# Editing a minibinder against a RING-type E3 ubiquitin transferase

The target is a RING-type E3 ubiquitin transferase from Pooideae, possibly a single domain of it.

Target sequence: MEVKSNVMSKEGEAMLQQGVGVVRKQNVTMRMEVFHCAVCAKPLRPPIFQCSSGTSICSPCYRKLPVGEHDASKRSYTMERVVESILVPCKLGCNMKMAYYRQDAHERECLMGPCVCPVSGCSFVAPAPALLGHLTTLHQLPTAPVKLFVTFLCPVKPVTQVLSSECGRLFLLHVEPVESFGHAVSLTCVRPQTPREVVVSVQFSSSEGHFQASKLEFRPDAEPRQCLCVVPGGGADVLVSIKICLVYSDNDELHVKDDDDEEEEDDDDQDYDYDDDEEE

Starting binder sequence: NEEEHKLIVRTLLKQIKNIFRRNFPGMSEKEIEKIMEELRKELPKMSLEDIIKFYQKFFDLIKNKLPDKDRENLKSFLNILKEVYERDRRRQ

The two are predicted to dock like this:
């Protein structure tokens, strides 16, 4: 139907014109060319500079200007605020919105893009929701929910299971016997084209006196599967706790994750704010 | 969550029994089993919060009689329980 609200209410317009402290969002249709560098045609991102001609250029192109033109150009904080305020949806339909210049990088990280099946010998590639179905039906792996940034206990029983987070991220949790020693507990991150760094905290304490506490980094450029711990013994009398955390940069906090169908100026609520990380 | 509670109680009971066997040689197996029978009866009825309070008191009572390794293992176990408790408290 209509893709955007073409008409604000009279109260909404009056509030925008009166107040600095009132934040409202409105869907608009724009020509995106105004947000491209006048020289290289790439999307503008801060820092943004305005030439003497009045056009906007990106930082790399500003640095390549001849000295006279360089000295006549000034950083445009106004254009930077505009670029950061205009949000576009993910092209792959994941319901996230972001600044225009982040859209292409997001596509490479997005779970609705291609994710590789982590099972050895399998070549299946699909968006995370379809990959979850593939893991449960073709590989017949059991599933369990997981909350990121929240500790869970891992029973030490030989099994591989799919952990599914609320945001759609997938992991395989492996518990495998190790001859004459005990059990190895390993985690595999299911990855899109450009994976995000993950940090995993693991602890265990056995009735026989064995214990460990460690943090492991799952760097994007390293193997997706790592051993978290090796628990000695038969596994029946040990607590193993795991906490899976994502690593965010400052730039990740600029967009709204909720569905905007309902027109609340605020989201529901609580924001947990984002610090989903418990910051440990 | 009920499965986690069962795992916690089972592991705790075994840990306590092993602590008595390894570190209190003056207690006979019969004396140890009498204590364990009472704990098997009571611990499953207790909330996680009460289990933590109980085990913290147990730790405080005996920590000076434990080798460093056993003391650190007990601390590690308590830390795991406290993290699970904080998780559950935040859900409320």
């Amino acid at each position: 139907m209509e893709v955007k609200s073409n008409v604000m209410s009279k109260e909404g317009e009056a509030m925008l014109q009166q107040g600095v402290g009132v934040v409202r969002k409105q869907n608009v249709t724009m020509r995106m060319e105004v947000f491209h560098c006048a020289v290289c045609a790439k999307p503008l991102r801060p820092p943004i500079f305005q030439c003497s001609s009045g056009t906007s250029i990106c930082s790399p192109c500003y640095r390549k200007l001849p000295v006279g033109e360089h000295d006549a150009s000034k950083r445009s904080y106004t254009m930077e605020r505009v670029v950061e305020s205009i949000l576009v949806p993910c092209k792959l339909g994941c319901n996230m919105k972001m600044a225009y210049y982040r859209q292409d990088a997001h596509e490479r990280e997005c779970l609705m893009g291609p994710c590789v099946c982590p099972v050895s010998g399998c070549s299946f590639v699909a968006p995370a929701p379809a990959l979850l179905g593939h893991l449960t039906t073709l590989h017949q792996l059991p599933t369990a929910p997981v909350k990121l940034f929240v500790t869970f206990l891992c029973p030490v029983k030989p099994v591989t299971q799919v952990l599914s987070s609320e945001c759609g991220r997938l992991f395989l949790l492996h518990v495998e016997p190790v001859e004459s020693f005990g059990h190895a507990v390993s985690l595999t991150c299911v990855r899109p084209q450009t994976p995000r760094e993950v940090v995993v905290s693991v602890q265990f304490s056995s009735s026989e006196g064995h214990f460990q506490a460690s943090k492991l980094e799952f760097r994007p450029d390293a193997e997706p599967r790592q051993c978290l711990c090796v628990v000695p013994g038969g596994g029946a009398d040990v607590l193993v706790s795991i906490k899976i955390c994502l690593v965010y940069s400052d730039n990740d906090e600029l967009h709204v994750k909720d569905d905007d169908d309902e027109e609340e100026e605020d989201d529901d609520d609580q924001d947990y704010d984002y610090d989903d990380d418990e910051e440990e | 969550n009920e499965e986690e509670h069962k795992l916690i109680v089972r592991t705790l009971l075994k840990q306590i029994k092993n602590i008595f066997r390894r570190n209190f040689p003056g207690m006979s197996e019969k004396e140890i089993e009498k204590i364990m029978e009472e704990l098997r009866k009571e611990l499953p009825k207790m909330s996680l919060e009460d289990i933590i309070k109980f085990y913290q008191k147990f730790f405080d009572l005996i920590k000076n009689k434990l080798p460093d390794k056993d003391r650190e293992n007990l601390k590690s176990f308590l830390n795991i329980l406290k993290e699970v408790y904080e998780r559950d408290r935040r859900r409320q």

All structures and binding outcomes here are computed predictions, not measurements.

## Trial 1

Q: What does E4M+E83R, in binder helices 1 and 4, do to the starting design?

A: Predicted binding is much weaker, so the starting design remains the reference, the design to beat. Binder E4 originally rests against target L153, while binder E83 hydrogen-bonds to target T151 and Q203. The variant cannot be placed reliably on the target. A long, positive arginine may be unable to replace glutamate as a hydrogen-bond acceptor, but either edit could be responsible.

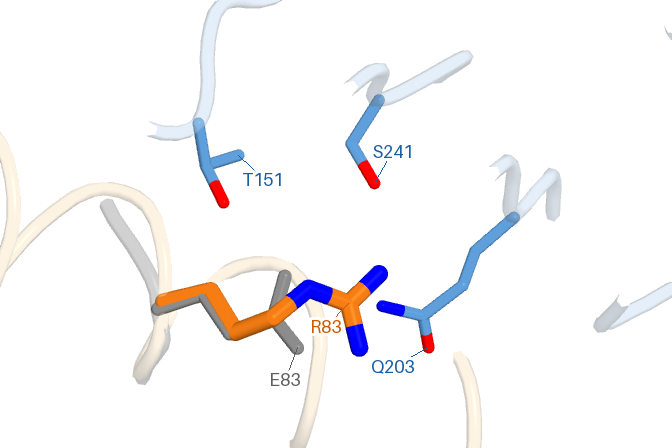
E83R, with the variant laid onto the earlier pose, shows the old side chain in gray, the new in orange, and target T151, Q203 and S241 in blue. Here and below, any dashes link polar atoms that lie close in one sampled model; the description keeps to bonds found in a majority of the models.

## Trial 2

Q: How does K57R, in binder helix 3, compare with the reference?

A: It ranks about the same and is not kept. Neither lysine nor arginine makes a lasting contact with the target, so a swap that preserves the charge probably leaves the interface undisturbed.

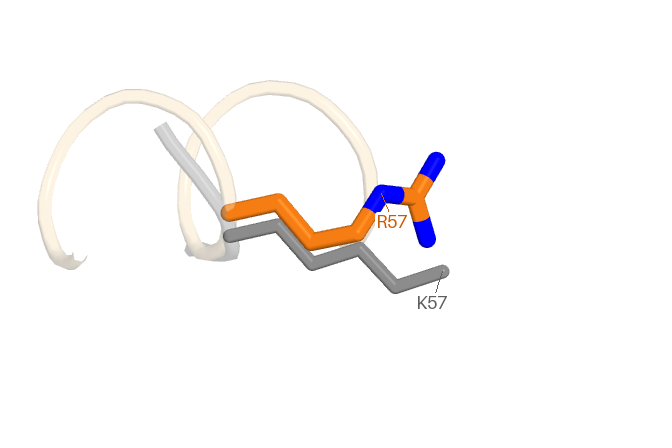
K57R is shown, with no target residue near enough to draw.

## Trial 3

Q: What follows from L7F+I8V in binder helix 1?

A: The pair is computed to be unfavorable and is dropped. In the reference, both residues lie against target L239, and binder I8 also meets target L153. The variant's pose is uncertain. Enlarging one hydrophobic side chain while shortening its neighbor may spoil the fit against these leucines.

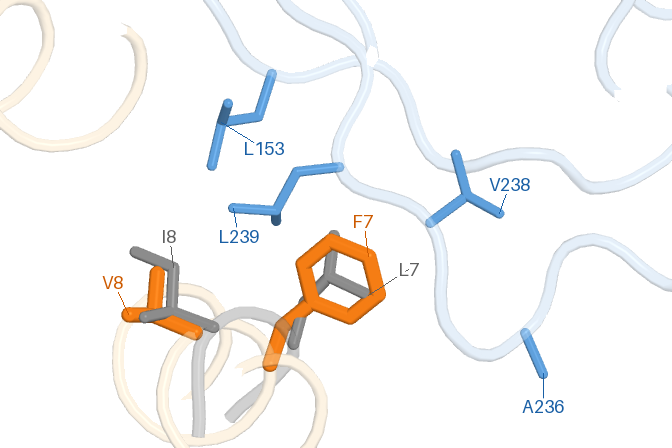
L7F+I8V is shown with target L153, A236, V238 and L239.

## Trial 4

Q: How does the design fare with S76V in binder helix 4?

A: It ranks far higher and becomes the reference. Both serine and valine sit against target F211, but valine's branched, nonpolar side chain probably suits that aromatic ring better than a small hydroxyl-bearing one. Elsewhere, binder N18 and R22 gain hydrogen bonds to target S207. Binder I8 loses contact with target L239, and binder K14 loses its salt bridge to target D237.

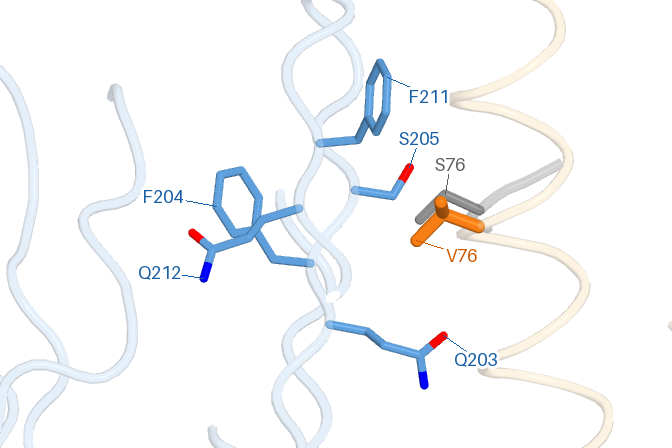
S76V is shown with target Q203, F204, S205, F211 and Q212.

## Trial 5

Q: What is the effect of T11D+K14L in binder helix 1?

A: It is predicted to weaken binding greatly, and the reference stands. Binder T11 lies against target D237 and V238, and binder K14 also touches D237. No dependable pose emerges for the variant. Adding a negative charge and removing a positive one beside the target's aspartate plausibly causes repulsion, though the edits are not tested separately.

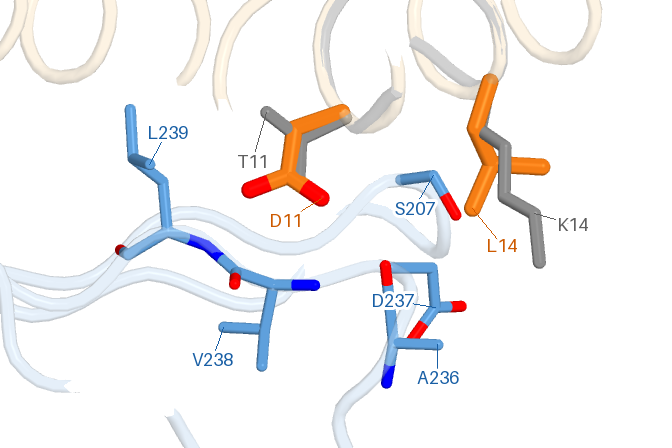
T11D+K14L, laid onto the earlier pose, is shown with target S207, A236, D237, V238 and L239.

## Trial 6

Q: Where does K14R+F77Y, in binder helices 1 and 4, rank?

A: It ranks lower and is set aside. Arginine keeps the lysine's contact with target D237 and adds a salt bridge. Binder F77 touches target S205 and L239, whereas tyrosine retains only S205. Its added hydroxyl may fit poorly near the leucine and outweigh the new charge pair, but neither edit is isolated.

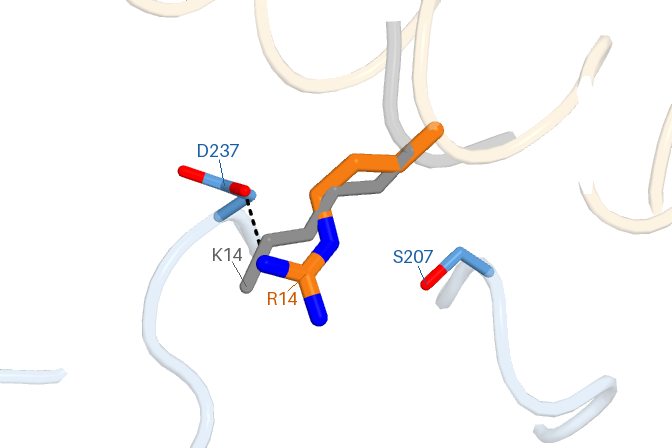
K14R is shown with target S207 and D237.

## Trial 7

Q: What happens with K69R in binder helix 4?

A: Predicted binding is essentially unchanged, and the reference stays. Lysine only grazes target G209 and F211, while arginine donates a hydrogen bond to the G209 backbone. An extra modelled bond need not raise a design's rank.

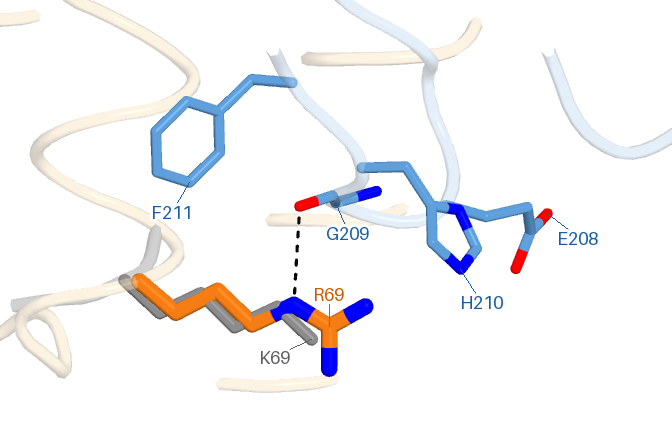
K69R is shown with target E208, G209, H210 and F211.

## Trial 8

Q: How does F77N+L81V, in binder helix 4, turn out?

A: The variant is a poorer predicted binder and is discarded. Asparagine hardly reaches target S205 and L239, which the phenylalanine ring covers. Binder position 81 only brushes target L239 with either side chain. Binder Q15 also loses its contacts with target S205, S206 and S207, although other helix 1 residues gain contacts. Together with trial 6, this suggests that position 77 suits a large, nonpolar side chain.

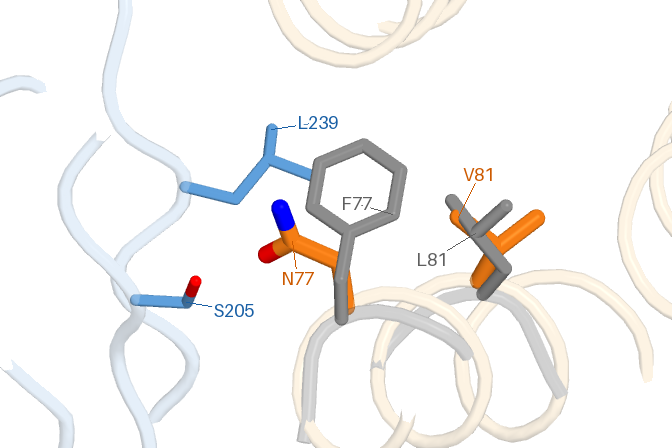
F77N+L81V is shown with target S205 and L239, the old binder laid onto the new pose.

## Trial 9

Q: What does N18S, in binder helix 1, do?

A: It is computed to be about neutral and is not adopted. Serine still touches target S207 and bonds to its backbone, but lacks asparagine's hydrogen bonds to the side chains of target S207 and E208. Those bonds appear to add little, perhaps because water can replace them.

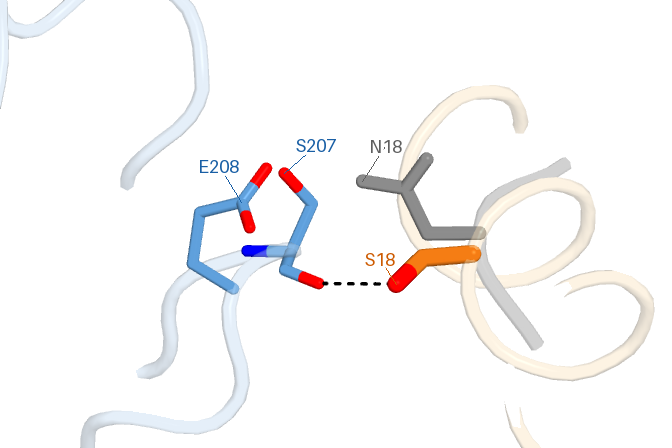
N18S is shown with target S207 and E208.

## Trial 10

Q: How does the charge reversal R22E, in binder helix 1, compare?

A: Predicted binding is weaker, so arginine stays. Binder R22 hydrogen-bonds to the backbone of target S207, while glutamate finds no stable partner. Binder Q15 and N18 also lose hydrogen bonds to this stretch, despite gains earlier in the helix. Glutamate cannot donate the same bond and may be repelled by nearby target E208.

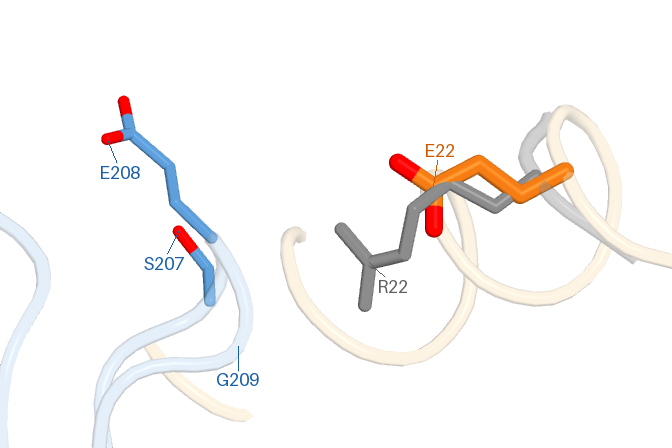
R22E is shown with target S207, E208 and G209.

## Trial 11

Q: What comes of V76T+E83Q in binder helix 4?

A: The pair is computed to be strongly unfavorable and is not kept. Threonine retains valine's contact with target F211 and also meets target S205. Glutamine still touches target T151 and bonds to target Q203, but the hydrogen bond to T151 disappears. Binder N18 also loses bonds to target S207 and E208. Added polarity beside the aromatic ring, the loss of the carboxylate, or both may explain the drop.

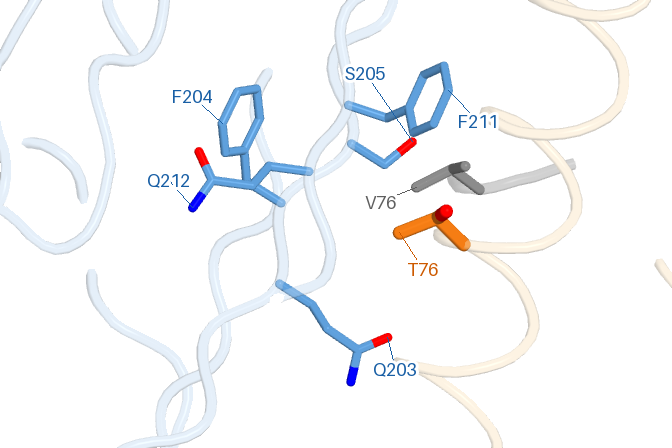
V76T is shown with target Q203, F204, S205, F211 and Q212.

## Trial 12

Q: Where does K69R+V84L, in binder helix 4, rank?

A: It ranks higher and becomes the reference. Here arginine only skims target E208, G209 and F211, while leucine, like valine, rests on target L153. Binder I8 trades target L153 for L239, and binder K14 regains its salt bridge to target D237, while binder T11 and N18 lose some contact. Since K69R alone is neutral in trial 7, the larger leucine is the likelier cause, perhaps by filling space better, although the edits may act together.

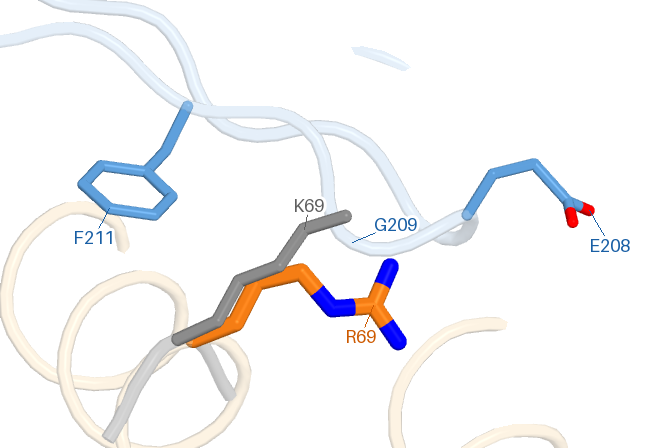
K69R is shown with target E208, G209 and F211, the old binder laid onto the new pose.

## Trial 13

Q: What is the effect of N18Q+R87K in binder helices 1 and 4?

A: It is predicted to weaken binding, and the reference holds. Glutamine touches target S207 but lacks asparagine's hydrogen bond to its backbone, which binder R22 now bonds to. Lysine, like arginine, lies against target V150. These modest contact changes do not clearly explain the result.

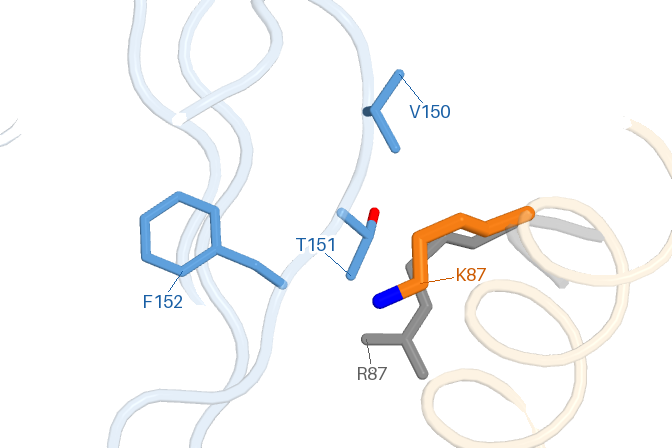
R87K is shown with target V150, T151 and F152.

## Trial 14

Q: How does the design fare with Q15M+R91E in binder helices 1 and 4?

A: It is a better predicted binder, and both edits are kept. Methionine gives up glutamine's hydrogen bond to target S205 but stays against target S207. Binder R91 has no persistent contact, whereas glutamate forms a salt bridge with target K147. Binder T11 also gains contact with target D237, and binder V76 with target S205. Charge pairing and better packing are both plausible reasons, and neither edit can be credited alone.

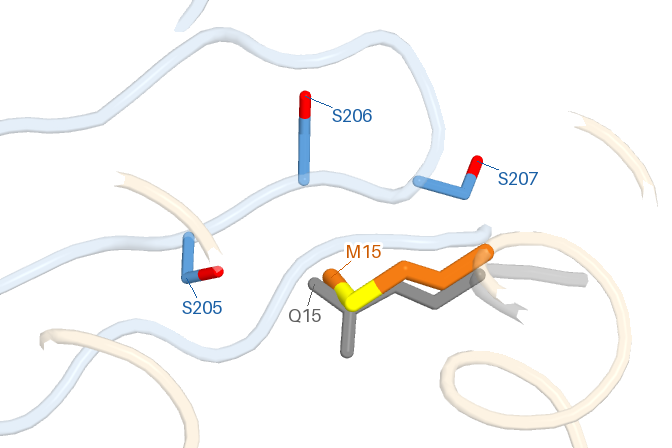
Q15M is shown with target S205, S206 and S207.

## The best design

The best design carries Q15M+K69R+S76V+V84L+R91E. It ranks far higher than the start, and its interface is predicted with confidence.

Final binder sequence: NEEEHKLIVRTLLKMIKNIFRRNFPGMSEKEIEKIMEELRKELPKMSLEDIIKFYQKFFDLIKNKLPDRDRENLKVFLNILKELYERDRREQ

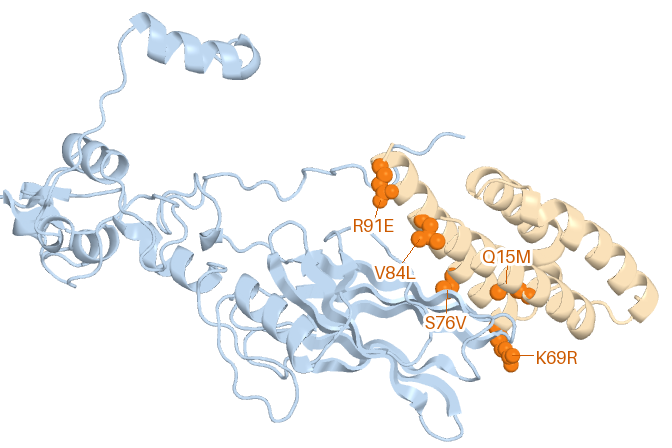
The whole final complex shows the target in pale blue, the binder in pale orange, and side chains that differ from the start as orange spheres.

## What this target wants

The predictions favor nonpolar side chains from binder helices 1 and 4 against the target's strands. The clearest case is valine at binder position 76, against target F211. Paired edits also point to binder L84 against target L153, and binder L7, I8 and F77 against target L239. Binder N73 and I80 contact the strands too, but are untested.

Around this core, the predictions favor complementary polar groups: binder E83 bonding to target T151 and Q203, neutral T11 and positive K14 beside target D237, R22 near target S207, and E91 opposite target K147. The best design has binder M15 against target S207 and binder R87 against target V150, while binder position 18 tolerates serine in an earlier design.

They disfavor acidic binder residues near target D237 or E208, added polarity at binder positions 76 and 77, reshaping positions 7 and 8, and replacing E83. Most of these cautions come from paired edits, so each position's share remains uncertain.